# Fitting a minibinder to a charged site on an aldolase

A surface rich in charged side chains poses a chemical problem: water already solvates it well, so a binder must compensate for each polar group it covers. The site considered here, on 2,4-dihydroxyhept-2-ene-1,7-dioic acid aldolase from Chitinibacteraceae, combined lysines, an arginine and an aspartate with histidines and a leucine, mostly on helices.

Target sequence: MPAAHATVMTPDGARFLFKLCKHFAKKIPVEFDERHGRAAFAFGHCTLTATDESLRFDCVSDSDEALARLQSVVVDHLALMTRANPLPVAWIAGA

Starting sequence of the 70-residue minibinder: GSFFDFFLAGSPRLVRAFERIKERFTSPEAREMIEEFEEEMRERANSFSLDDWMDFLEDLKEEIEEAENQ

Co-folded model of the target and the binder:
């Protein structure tokens, strides 16, 4: 299955994880705690993992098109949350 | 003339909600946060639904309240 991951270096990973999961949970199934989240989109799923220094995203989808859509969702939401101090996202293909 | 101006003209609910935030929060810190949010709305207006933008405005309100309680 098409997959990609990215790790963003930030001391605020847990805070961003909470905000992202809370937002997604209004519309899709999400399970999360302080350090781990899983968002089940209709077109794929995204696992979020926070440490004291990072926030990691693991995306898996049924097609390259669905994966690109999921990546865009992640990038757009993170960009809005980090607008004062933008955090670049660099995707690496694979699990 | 921008997409953002056209987007706002078609979204009176969003315009009203944003104006209420501007009226409620007038400190220099709040004004700066509102300006940064408006710039992001302009850049990404087409990336999110109206319901998403309403949710983000609620988040902005909470962020401003947190900042002003520091």
């Amino acid at each position: 299955m098409p997959a990609a991951h990215a790790t963003v270096m930030t001391p605020d990973g847990a805070r961003f994880l909470f905000k992202l999961c809370k937002h997604f949970a209004k519309k899709i199934p999400v399970e999360f705690d302080e350090r781990h989240g899983r968002a089940a989109f209709a077109f794929g799923h995204c696992t979020l993992t926070a440490t004291d220094e990072s926030l990691r995203f693991d995306c898996v989808s049924d097609s390259d098109e669905a994966l690109a859509r999921l990546q865009s969702v992640v990038v757009d939401h993170l960009a809005l949350m980090t607008r004062a101090n933008p955090l670049p996202v660099a995707w690496i293909a694979g699990a | 003339g921008s997409f953002f101006d056209f987007f706002l003209a078609g979204s009176p609910r969003l315009v009203r909600a944003f104006e209420r935030i501007k009226e409620r929060f007038t400190s220099p810190e709040a004004r700066e946060m509102i300006e940064e949010f408006e710039e992001e709305m302009r850049e990404r207006a087409n990336s999110f639904s109206l319901d998403d933008w309403m949710d983000f405005l609620e988040d902005l309100k909470e962020e401003i309240e947190e900042a002003e309680n520091q």

Every structure and outcome below was computed, and none was measured. In each round, a script changed the best design so far, called the incumbent, and the variant was compared with it.

## Round 1: Positions 56 and 62

Binder helix 4 received two changes, F to Y at position 56 and E to K at position 62. F56 had rested against target H23, H77 and L80, while E62 had formed a salt bridge with target K22.

Predicted stability was about the same, so the starting design stayed. Y56 kept the ring's contacts and added target M81, whereas K62 found no lasting partner. The changes may each have mattered little, or may have cancelled out.

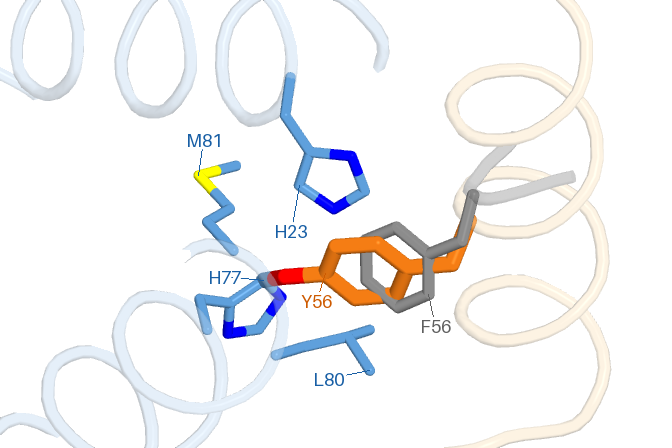
F to Y at position 56 beside target H23, H77, L80 and M81, with the old side chain gray, the new one orange and target residues blue. Throughout, dashed lines are the polar contacts of just the one model drawn; only those that persist from model to model count as bonds in the text.

## Round 2: Positions 51 and 63

This round paired D to L at position 51 with E to A at position 63. In helix 4, D51 had only grazed target K27, but E63 had made salt bridges with target K19 and R83.

Together they were predicted to destabilize the complex and were dropped. The variant could not be placed reliably on the target. Losing the E63 bridges was a plausible cause, though the leucine may have contributed.

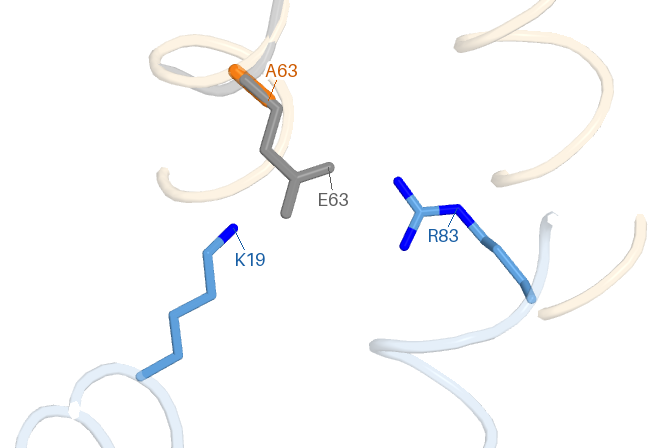
E to A at position 63, overlaid on the incumbent's pose near target K19 and R83.

## Round 3: Position 55

The change was D to L at position 55, whose aspartate in helix 4 had lain against target H23 and paired with target K26.

Leucine was predicted to destabilize the complex, and its contacts were uncertain. Although similar in shape to aspartate, it has no charge, so it probably suited this lysine-rich patch less well.

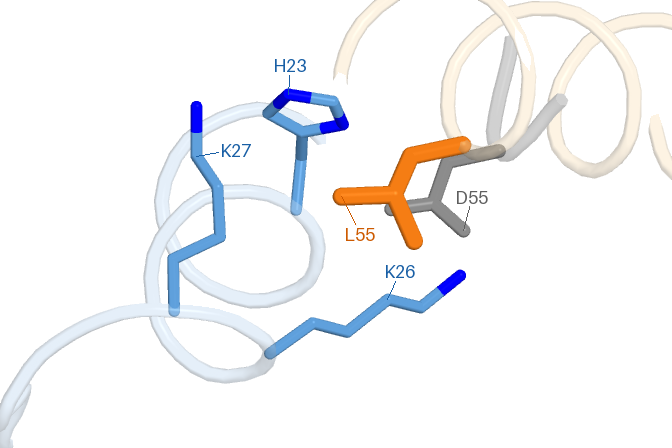
D to L at position 55 with target H23, K26 and K27.

## Round 4: Positions 3 and 45

F to A at position 3, in helix 1, came with A to M at position 45, in a loop. Neither original residue had touched the target consistently.

The modelled complex was about as stable as before, and neither change was kept. The new side chains also made no lasting target contact, which likely explained the indifference.

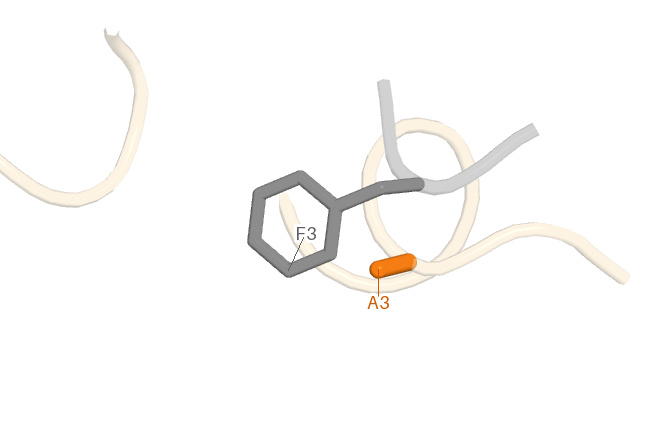
F to A at position 3, with no target residue near enough to draw.

## Round 5: Position 48

Next came F to E at position 48, a loop residue whose ring had leaned on target D76 and H77.

The prediction was a destabilized complex with no dependable binding geometry. Glutamate removed an aromatic surface and would have put negative charge beside target D76, either of which could have hurt.

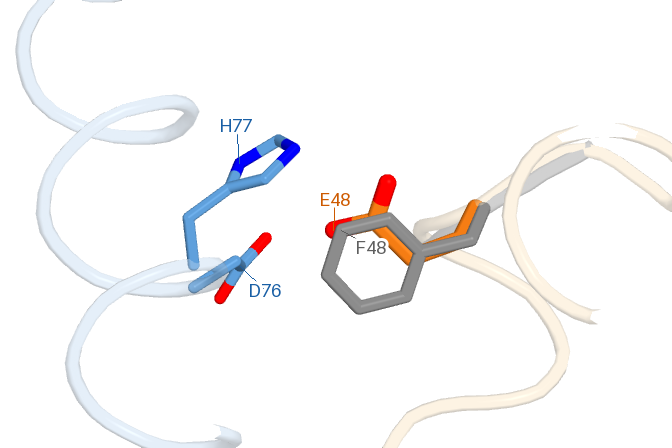
F to E at position 48, overlaid on the incumbent's pose near target D76 and H77.

## Round 6: Position 56

F to D at position 56 replaced the ring that sat among target H23, H77 and L80.

Aspartate was predicted to destabilize the complex, leaving the binder's placement unresolved. Since tyrosine had been tolerated, this spot seemed to prefer a ring to a short, charged group that is costly to bury.

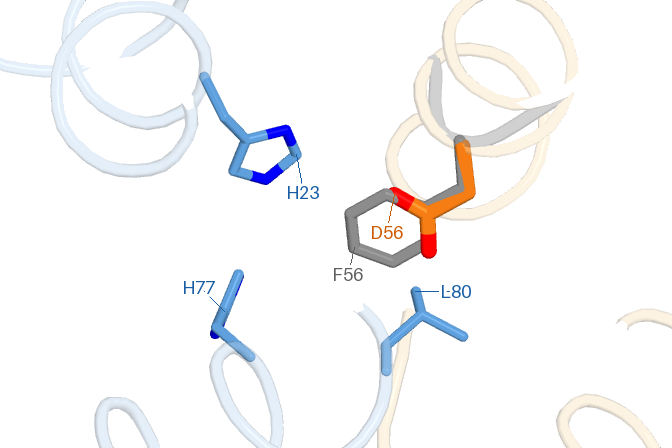
F to D at position 56, overlaid on the incumbent's pose among target H23, H77 and L80.

## Round 7: Position 36

In helix 3, E to V at position 36 altered a residue that had just brushed target R83 and A84.

Computed stability was essentially unchanged, and the incumbent stood. V36 settled against target R83, but this peripheral contact apparently offered no net advantage over glutamate.

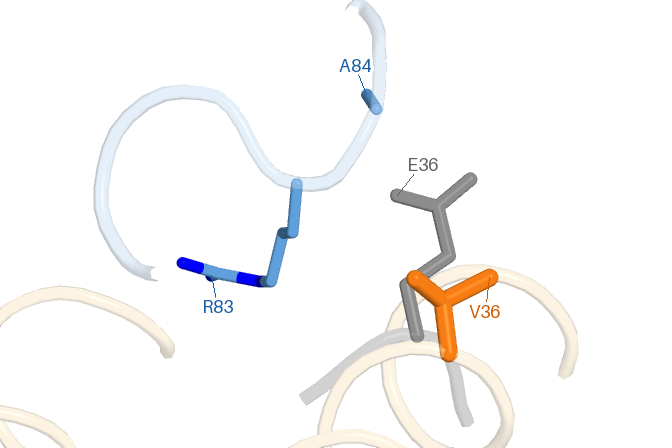
E to V at position 36 with target R83 and A84.

## Round 8: Positions 44 and 63

R to N at position 44 was combined with E to D at position 63. The binder's loop residue R44 had formed a salt bridge with target D76, and E63 had bridged to target K19 and R83.

This pair was predicted to destabilize the complex, and no trustworthy arrangement emerged. Asparagine removed a charge, while aspartate kept one but shortened its reach. Either could have disrupted ion pairing.

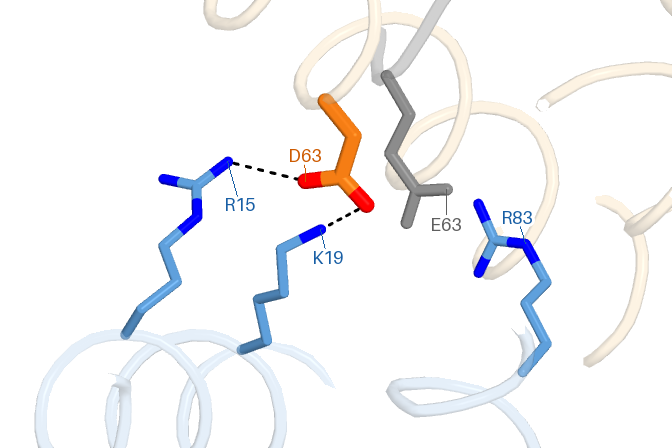
E to D at position 63 with target R15, K19 and R83.

## Round 9: Position 63

On its own, E to K at position 63 reversed the charge facing target K19 and R83.

The reversal was predicted to destabilize the complex. The new contacts could not be established, but repulsion between positive groups was a likely reason. Along with rounds 2 and 8, this suggested that the position needed negative charge, and perhaps glutamate's length too.

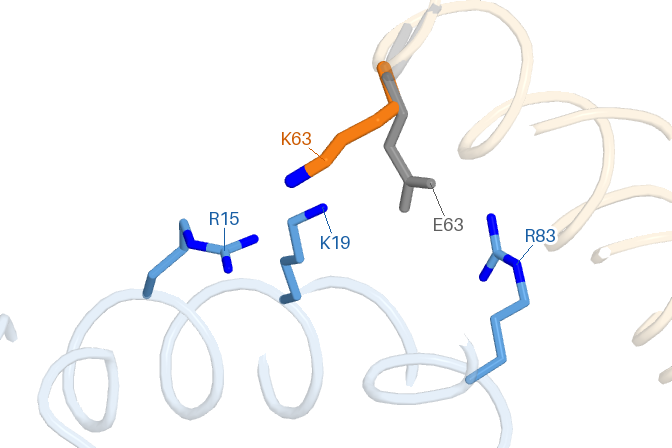
E to K at position 63, overlaid on the incumbent's pose near target R15, K19 and R83.

## Round 10: Position 37

F to W at position 37 enlarged a helix 3 ring that had lain against target R83.

By prediction, tryptophan destabilized the complex, and the binder had no well-defined placement. The bulkier ring may have crowded the interface or the binder's own helices.

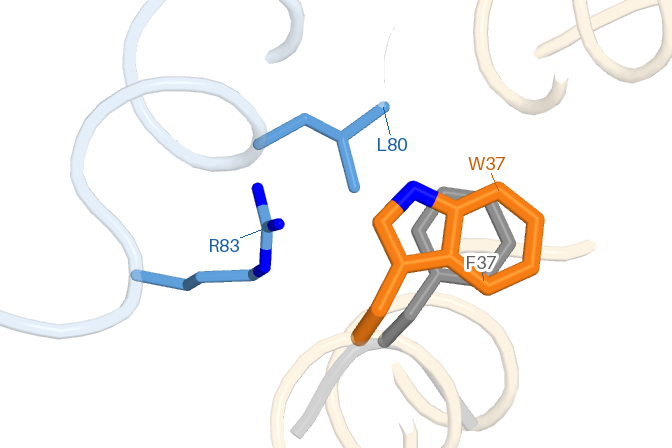
F to W at position 37 with target L80 and R83.

## Round 11: Position 56

F to H at position 56 put a different ring where phenylalanine had met target H23, H77 and L80.

Histidine was predicted to stabilize the complex, and this variant became the incumbent. H56 kept the same neighbours, but contacts shifted elsewhere. Binder D51 replaced D52 in the salt bridge to target K27, binder E58 reached target K26, and binder D59 hydrogen-bonded to target H23. Meanwhile, binder F37 lost target R83, and binder R44 lost its bridge to target D76.

A smaller, polar ring may have let helix 4 settle differently while preserving packing that aspartate could not supply.

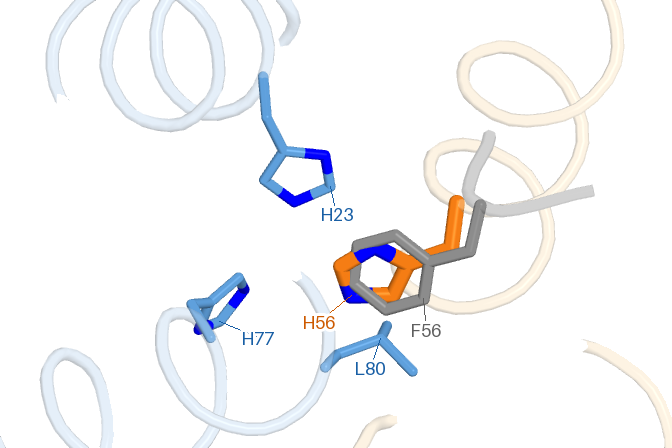
F to H at position 56 with target H23, H77 and L80.

## Round 12: Position 48

With H56 in place, F to W at position 48 was tried. The loop phenylalanine now touched target L80 as well as D76 and H77.

Tryptophan was predicted to destabilize the complex severely, with no credible bound arrangement. Given the earlier glutamate result, the position appeared to need both a nonpolar surface and a particular size.

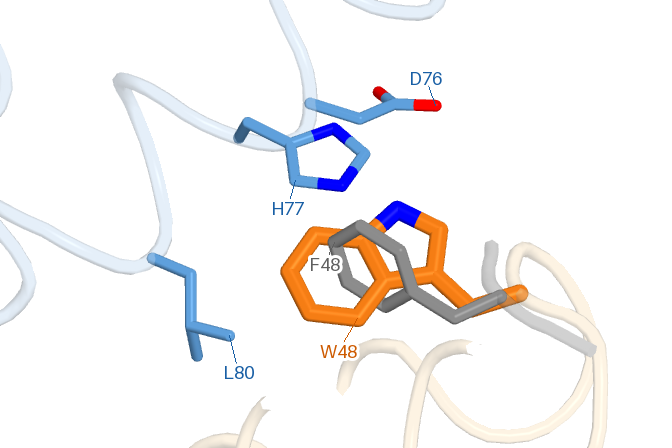
F to W at position 48, overlaid on the incumbent's pose near target D76, H77 and L80.

## Round 13: Position 36

E to N at position 36 replaced a glutamate that made only glancing contact with target R83.

The change was predicted to destabilize the complex, and the binding geometry became uncertain. The contacts did not explain this, especially as uncharged valine had been tolerated in the earlier incumbent. Asparagine's low helix propensity was one possibility.

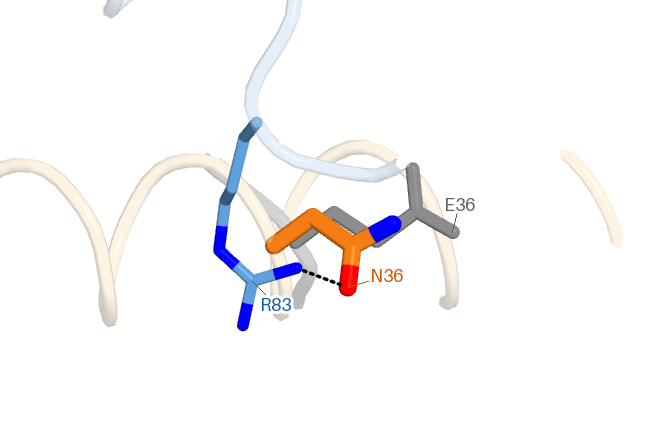
E to N at position 36 with target R83.

## Round 14: Position 59

D to E at position 59 lengthened an acidic side chain in helix 4. The aspartate had a hydrogen bond to target H23 and a salt bridge with target K26.

Glutamate was predicted to stabilize the complex and was carried forward. It retained those interactions and also packed against target H23. Elsewhere, binder F37 met target L80 and binder R44 regained target D76, while binder E58 left target K26. The extra methylene probably added contact surface without sacrificing the polar partners.

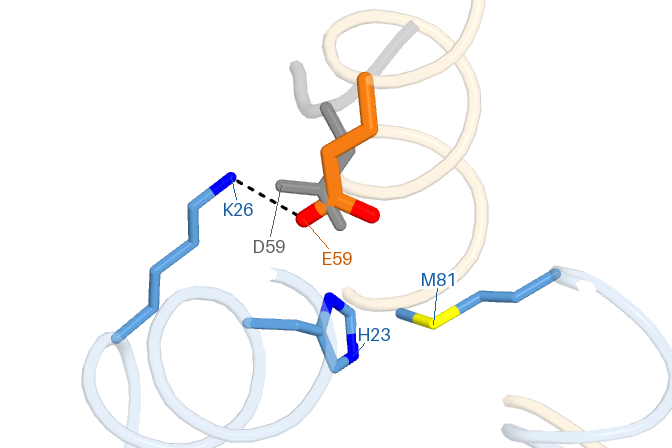
D to E at position 59 with target H23, K26 and M81.

## Round 15: Positions 40 and 45

E to V at position 40 accompanied A to P at position 45. From helix 3, E40 had pressed against target L80 and R83, whereas A45 in the loop had no regular target partner.

The combination, predicted to stabilize the complex, became the incumbent. V40 touched the same target residues, and P45 remained without a partner. Valine may have matched the leucine better, or proline may have stiffened the loop, but neither was tested alone.

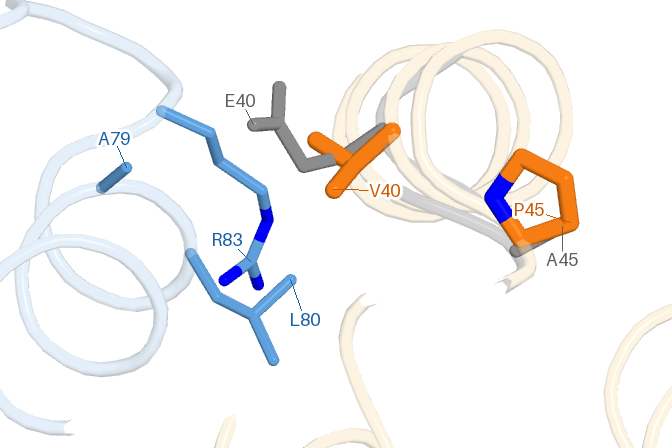
E to V at position 40 and A to P at position 45, with target A79, L80 and R83.

## Round 16: Positions 32 and 47

E to Q at position 32 was made alongside S to N at position 47. E32 in helix 3 had no persistent target contact, and S47 in the loop had rested on target D76.

Both were kept, as the pair was predicted to stabilize the complex. Q32 still lacked a partner, while N47 stayed against target D76 and added a hydrogen bond to it. Binder F37 also recovered target R83. The new hydrogen bond was an appealing explanation, though an indirect effect of Q32 could not be excluded.

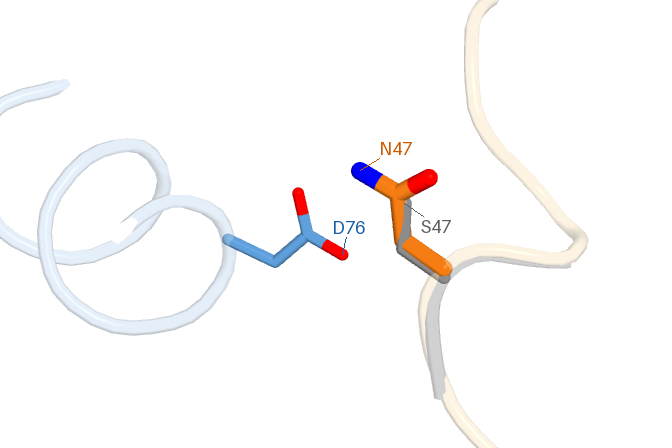
S to N at position 47 with target D76.

## The resulting design and what the target wanted

The best design came from round 16 and carried Q32, V40, P45, N47, H56 and E59. Relative to the start, these changes together were predicted to stabilize the complex greatly, and the interface was modelled with confidence.

Final sequence: GSFFDFFLAGSPRLVRAFERIKERFTSPEARQMIEEFEEVMRERPNNFSLDDWMDHLEELKEEIEEAENQ

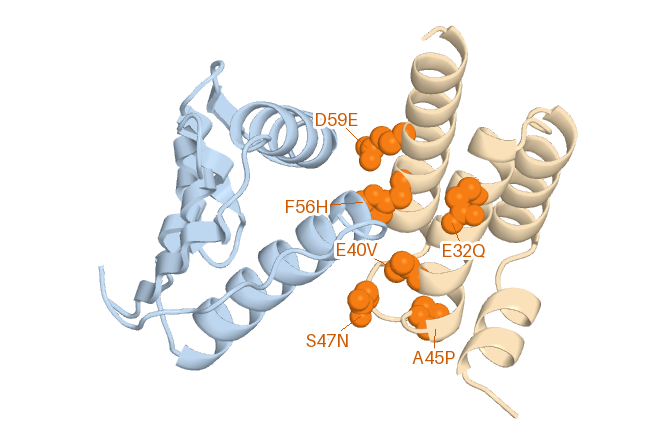
The whole final complex, with the target pale blue, the binder pale orange and side chains that differ from the start as orange spheres.

The predictions favored an acidic face on binder helix 4. There, D51 and D55 paired with target K27, E59 with target K26, and E63 with target K19 and R83, while D52 hydrogen-bonded to target H23 and H77. At position 59, glutamate was preferred to the shorter aspartate.

Around target L80, they favored moderately sized binder rings: phenylalanine at 37 and 48, and histidine at 56. A small nonpolar residue at 40 and an amide at 47, facing target D76, also belonged to favored designs, although each arrived with a second change.

The predictions argued against tryptophan at binder positions 37 and 48, acids at 48 and 56, leucine at 55, lysine at 63 and asparagine at 36. Overall, they favored compact packing groups bordered by carboxylates that could reach the target's positive charges.